# A nanobody against a Chloroflexota VapC family toxin

The starting design is a nanobody that lies against a mostly helical face of its target, a type II toxin-antitoxin system VapC family toxin from a Chloroflexota bacterium. Every structure and effect described here is predicted, and none rests on a binding measurement.

Target sequence: MPTILVDTWAWLALNYKGDQDYQRAQMANRELLEQNYNYVTTNFVLDETYTLLRRRAYAQRSIEFGREIQQVISMGGLELLTITPDIEQDAWRIFEKYHDLSGLSYTDCTSFAVMHLLKIQEVFSNDKHFTVMGFTRRPF

Starting nanobody: EVQLVESGGGLVQAGESLRLSCAASGSTSNIEVMGWYRQPPGKQREGVAAISQIDLIYYAESVKGRFAISKANAKNTVYLQMNSLRPEDTAVYYCKVFQGDDSYWGQGTQVTVSS

Folding the sequences together gives this model.
Amino acid sequence: MPTILVDTWAWLALNYKGDQDYQRAQMANRELLEQNYNYVTTNFVLDETYTLLRRRAYAQRSIEFGREIQQVISMGGLELLTITPDIEQDAWRIFEKYHDLSGLSYTDCTSFAVMHLLKIQEVFSNDKHFTVMGFTRRPF
Amino acid sequence: EVQLVESGGGLVQAGESLRLSCAASGSTSNIEVMGWYRQPPGKQREGVAAISQIDLIYYAESVKGRFAISKANAKNTVYLQMNSLRPEDTAVYYCKVFQGDDSYWGQGTQVTVSS
């Protein structure tokens, strides 16, 4: 079964009906699940997501999302990948190498490192940095 | 506190379909996940399908492609469409919801599939 990394963009878009990307994210989520994709995400992506949800909404929304994600992980609907020190080392090399790429976050670099290590080609995101790095964005 | 009422169980022949529904009432704000579990005769209760507030979906491998979970207009009702039923799907089916640190079970509905 195919595997896709779910990025911060997707988590935010799915959580907020007022987001301009909400409808596109919902359609993509439905299509990916119908195609039996295995969803993975990382602890660094979730860290970033919790922080941004708290800033854009209220603390309760971020807490509710965290509880929801924990339950989905426990049921097998989402796999949480832990960023290890070795992955951080690889992510730092990517971060240094692409110092000229405007807006590239360290969290993105940890995702690139994980995707390379696990041979994951697809990402649920609108972040063009993934395309620059040679990955395929869904739904884009 | 959340109360759950299941309906739609019954006796059917193999290959037929059933649709289960579960209505949640009471203090239903912030239900994060709703789902279906089943307990076959003489076996432990097992997860069947679940849907989250943001429409993440889980299916057990044994039901993928045959069962479909959905939620209706109100976030308080969840459905399980069960197609191509087999005798091994015979079980008591329970609705479960997760809300904060709590979870709640329905009383269950019997599904019996005869060959």

Numbering is sequential along each chain, with no antibody scheme applied. The nanobody's CDR2 makes most of the contacts, spanning the target from Trp11 and Glu68 to Met75. Glu32 and Val33 in CDR1 and Phe98 in CDR3 also meet the helix that carries the target's Arg67, Gln71 and Met75. Each mutant is made from and compared with the template, the best design so far.

## Leucine 56 to aspartate

The nanobody's Leu56 rests against the target's Trp11, Tyr39 and Val72. Aspartate is predicted to be strongly deleterious, and the mutant has no reliable pose. Burying a carboxylate among these largely nonpolar side chains probably costs too much.

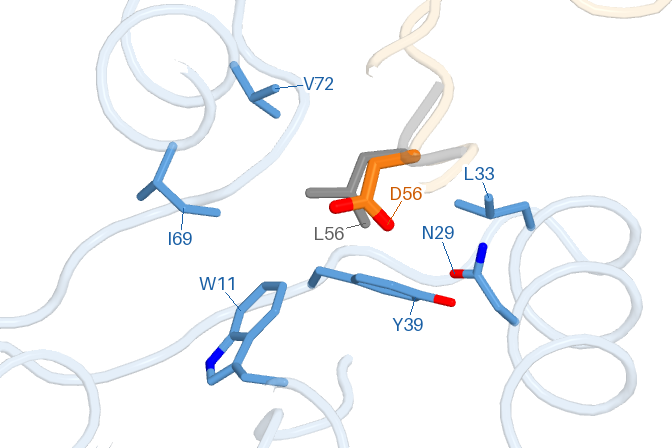
Leucine 56 to aspartate, laid onto the template's pose near Trp11, Tyr39 and Val72, with the old side chain gray, the new one orange and target residues blue. Throughout, dashed lines are the polar contacts of just the one model drawn; some don't hold up in repeat predictions, and the text doesn't count them.

## Glutamine 53 to arginine

Gln53 holds the target only through a backbone hydrogen bond to Glu68. The mutation is computed to be favorable, and this mutant becomes the template. Arginine keeps that bond, lies against Glu68 in a salt bridge and hydrogen-bonds to the target's Asn15. Its greater reach likely outweighs the nearby like charge of the target's Arg61.

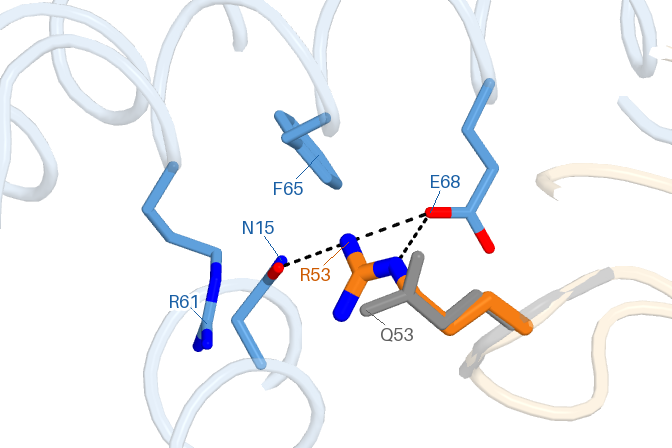
Glutamine 53 to arginine, with the target's Asn15, Arg61 and Glu68.

## Serine 52 to asparagine

Ser52 sits against the target's Glu68 and hydrogen-bonds to it. The calculation heavily disfavors asparagine and cannot place the mutant with confidence. The site may have room for a hydroxyl but not a bulkier amide.

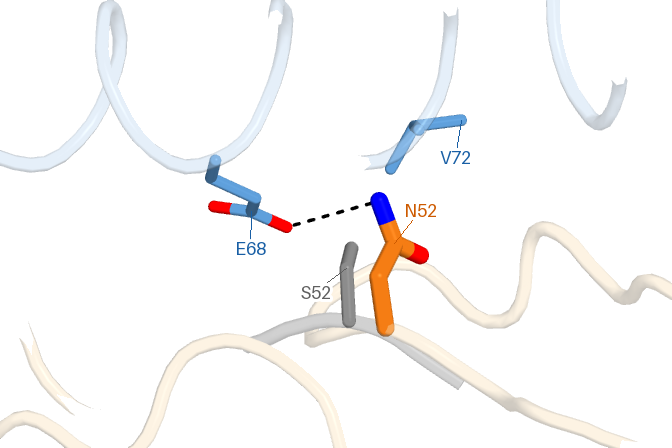
Serine 52 to asparagine, with the target's Glu68 and Val72.

## Phenylalanine 98 to tyrosine and glycine 100 to serine

Phe98 lies against the target's Gln71 and Met75, while Gly100 only grazes Arg67. The pair is predicted to be neutral, so the template stays. Both new residues repeat the old contacts, and their hydroxyls seem to find no partner.

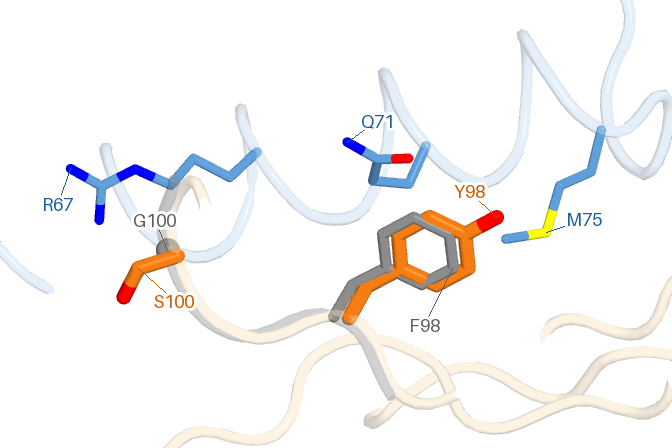
Phenylalanine 98 to tyrosine and glycine 100 to serine, with the target's Arg67, Gln71 and Met75.

## Isoleucine 54 to asparagine

Ile54 nestles among the target's Trp11, Leu14, Asn15, Phe65 and Glu68, with a backbone hydrogen bond to the last. Asparagine is predicted to be severely damaging, leaving the binding mode uncertain. A polar amide is probably a poor replacement for a branched hydrocarbon in this mostly hydrophobic pocket.

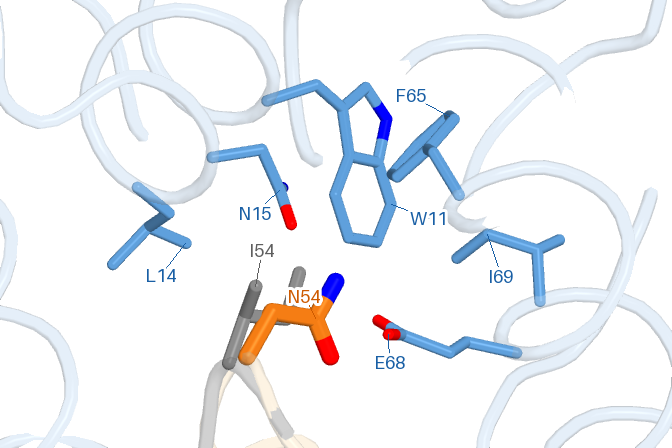
Isoleucine 54 to asparagine, with the target's Trp11, Leu14 and Phe65.

## Asparagine 30 to histidine and leucine 56 to tryptophan

Asn30 brushes the target's Glu64, and Leu56 occupies the site between Trp11, Tyr39 and Val72. This mutant comes out far behind in the prediction, with no dependable pose. An indole too large for the leucine's site is the likelier cause, though neither mutation is tested alone.

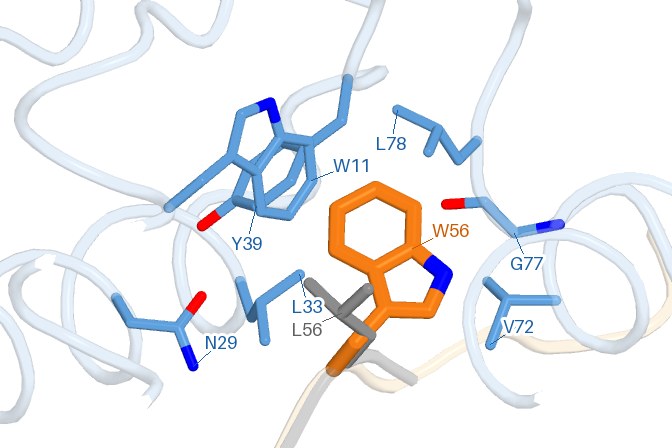
Leucine 56 to tryptophan, laid onto the template's pose near the target's Trp11, Tyr39 and Val72.

## Aspartate 55 to asparagine and glycine 100 to glutamine

Asp55 makes a backbone hydrogen bond to the target's Asn29, and Gly100 has only slight contact with Arg67. Together the mutations are predicted to be beneficial, and both pass into the template. Asn55 keeps the backbone bond and adds a hydrogen bond to the target's Gln26, while Gln100 settles against Arg67. The nanobody's Glu32 also gains a salt bridge with Arg67, and Ile54 a backbone bond to Gln26. An amide, able to donate as well as accept hydrogen bonds, may suit Gln26 better than a carboxylate, but the credit cannot be divided here.

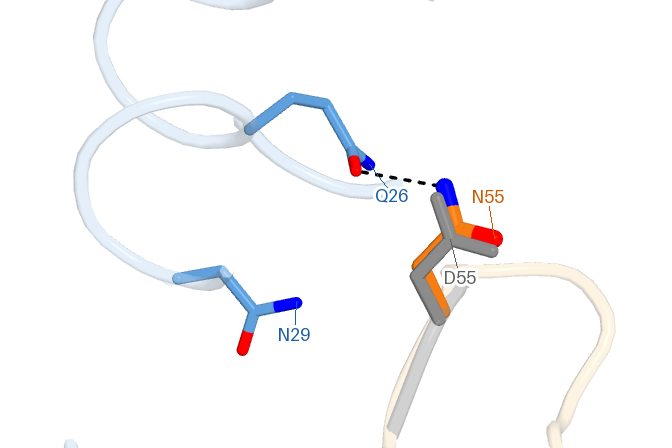
Aspartate 55 to asparagine, with the target's Gln26 and Asn29.

## Isoleucine 54 to tyrosine

Ile54 now contacts the target's Trp11, Leu14, Phe65 and Glu68, with backbone bonds to Gln26 and Glu68. Tyrosine is computed to be highly unfavorable, and no credible complex emerges. Taken with the asparagine result, this suggests the pocket selects for shape as well as hydrophobicity.

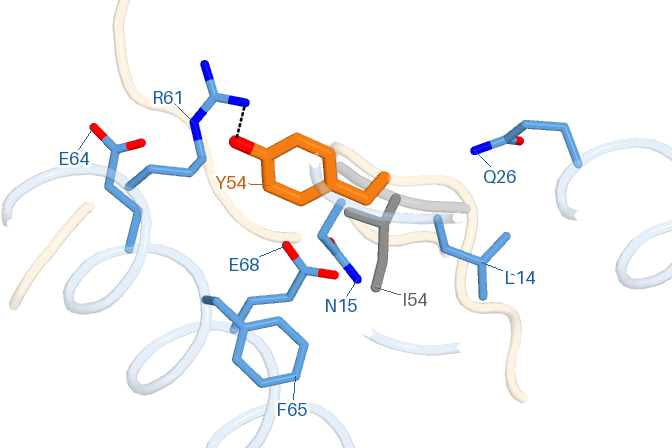
Isoleucine 54 to tyrosine, with the target's Leu14, Gln26, Phe65 and Glu68.

## Phenylalanine 98 to tyrosine and aspartate 101 to tyrosine

In this template Phe98 meets only the target's Gln71, and Asp101 skims Arg67. The pair is predicted to be tolerated, without gain, and is not kept. Tyr98 reaches Gln71 and Met75, Tyr101 leans on Arg67, and the nanobody's Val33 regains Met75. Extra contact along this edge apparently adds little.

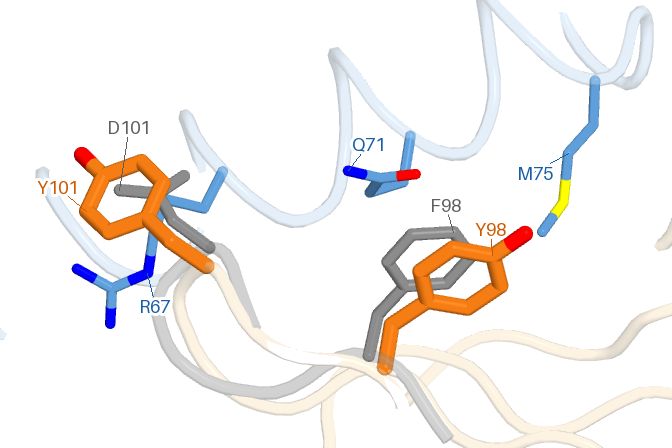
Phenylalanine 98 to tyrosine and aspartate 101 to tyrosine, with the target's Arg67, Gln71 and Met75.

## Glutamine 100 to serine

Gln100 lies along the target's Arg67. The calculation finds serine about equal, and the template is unchanged. Ser100 hardly reaches Arg67 and the Glu32 salt bridge disappears, while Val33 and Phe98 return to Met75. Glutamine thus seems dispensable, which hints that Asn55 matters more in the earlier pair.

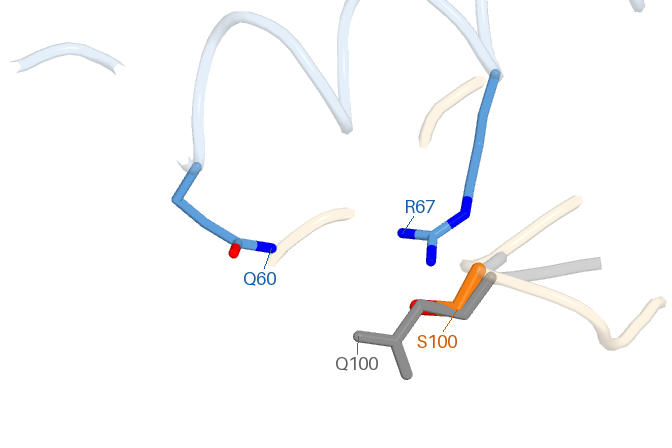
Glutamine 100 to serine, with the target's Gln60 and Arg67.

## Tyrosine 58 to tryptophan and glutamine 100 to serine

Tyr58 covers the target's Met75, Gly76 and Gly77, and Gln100 contacts Arg67. This mutant comes out level in the prediction and is set aside. Trp58 covers the same residues and hydrogen-bonds to the backbone of Met75, while the other shifts match those of Ser100 alone. The glycine loop probably offers a surface open enough for either ring.

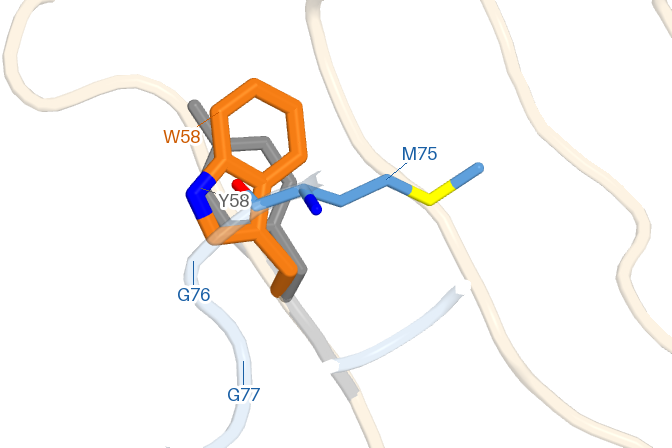
Tyrosine 58 to tryptophan, with the target's Met75, Gly76 and Gly77.

## Phenylalanine 98 to leucine

The ring of Phe98 rests against the target's Gln71. Leucine is disfavored by the calculation. It still touches Gln71, and Val33 regains Met75 as Glu32 loses its salt bridge, but the neutral Ser100 mutants lose that bridge too. The contacts leave the result unexplained, although a flat ring may cover this helix better.

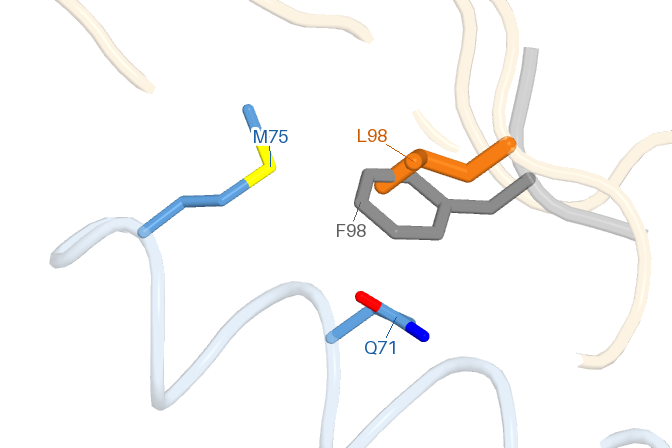
Phenylalanine 98 to leucine, with the target's Gln71 and Met75.

## Asparagine 30 to glutamine

Asn30 sits at the rim, just within reach of the target's Glu64. Glutamine is predicted to be neutral and is not carried forward. It lightly touches Gln60, Glu64 and Arg67, and Phe98 picks up contact with Arg67. Such glancing contacts likely contribute little.

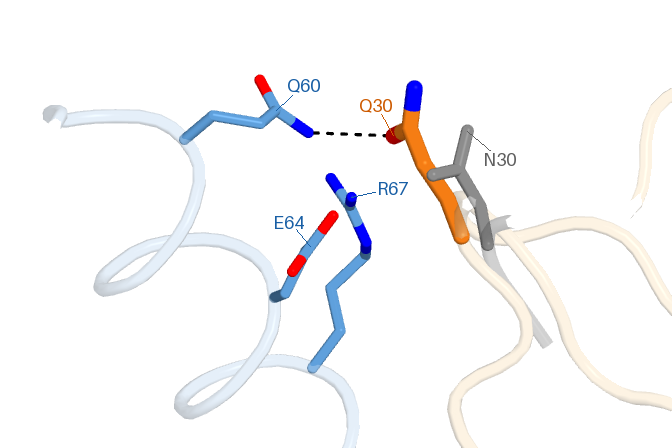
Asparagine 30 to glutamine, with the target's Gln60, Glu64 and Arg67.

## Asparagine 30 to lysine and arginine 53 to lysine

Asn30 grazes the target's Glu64, while Arg53 bonds to Asn15 and Glu68 close to Arg61. The double mutant comes out behind in the prediction. Lys30 only skims Gln60 and Glu64. Lys53 keeps the backbone bond but pairs with Glu64, giving up the side-chain contacts with Asn15 and Glu68, and Glu32 loses its salt bridge. Positive charge alone may not replace arginine's broad guanidinium group, though Lys30 could share the blame.

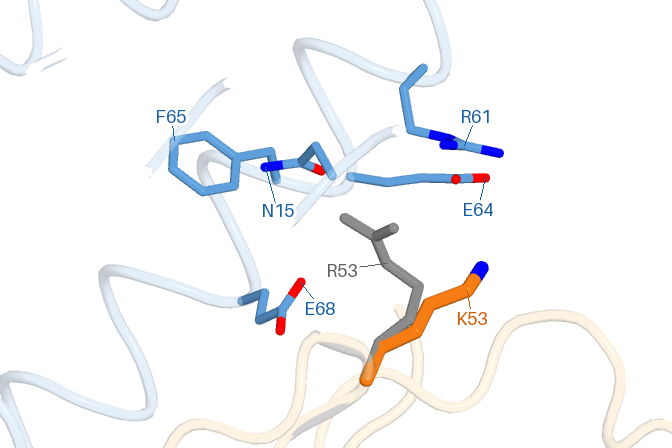
Arginine 53 to lysine, with the target's Asn15, Glu64 and Glu68.

## Arginine 53 to tyrosine

Arg53 spans the target's Asn15 and Glu68 beside the like-charged Arg61. Tyrosine is computed to make little difference, so arginine stays. Tyr53 keeps the backbone bond to Glu68 and lays its ring against Arg61. That contact, with the repulsion removed, plausibly offsets the lost hydrogen bond and salt bridge.

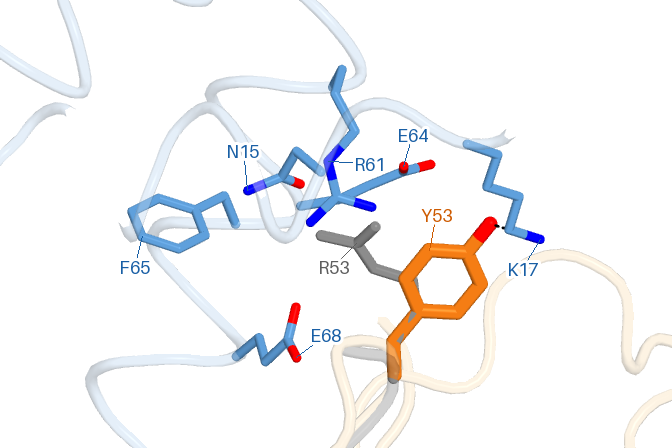
Arginine 53 to tyrosine, with the target's Asn15, Arg61 and Glu68.

## Arginine 53 to glutamine

This mutation restores the starting residue in place of the arginine that engages the target's Asn15 and Glu68. The reversion is predicted to be deleterious. Gln53 retains only the backbone bond, and a new salt bridge from the nanobody's Asp101 to Arg67 does not compensate. Glutamine seems too small to engage the surfaces that arginine and tyrosine reach.

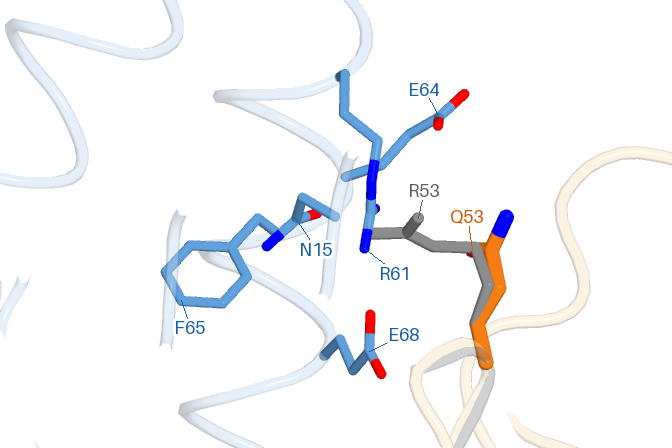
Arginine 53 to glutamine, with the target's Asn15, Arg61 and Glu68.

## The final design and what the target wants

The best design carries glutamine 53 to arginine, aspartate 55 to asparagine and glycine 100 to glutamine. It comes out ahead of the starting design in the prediction, with a confidently modelled interface.

Final nanobody: EVQLVESGGGLVQAGESLRLSCAASGSTSNIEVMGWYRQPPGKQREGVAAISRINLIYYAESVKGRFAISKANAKNTVYLQMNSLRPEDTAVYYCKVFQQDDSYWGQGTQVTVSS

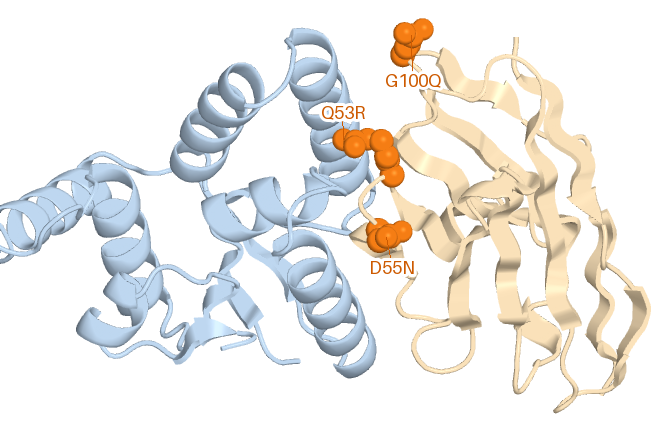
The whole final complex, with the target pale blue, the nanobody pale orange and the side chains that differ from the start as orange spheres.

The predictions favor an interface carried by CDR2. Its core is Ile54 and Leu56, medium-sized aliphatic residues on either side of the target's Trp11, together with a small Ser52 bonded to Glu68. Position 53 does best with a long side chain ending in a flat group, either arginine reaching Asn15 and Glu68 or tyrosine lying against Arg61. Asparagine at 55 appears to suit Gln26, though it enters only alongside Gln100.

Around this core, the calculation accepts tyrosine or tryptophan at 58 over the glycine loop, and prefers an aromatic ring to leucine at 98 against Gln71. Positions 30, 100 and 101 seem to offer little gain. The changes to avoid are polar, charged or bulky aromatic residues at 54 and 56, a larger residue at 52, and glutamine or probably lysine at 53.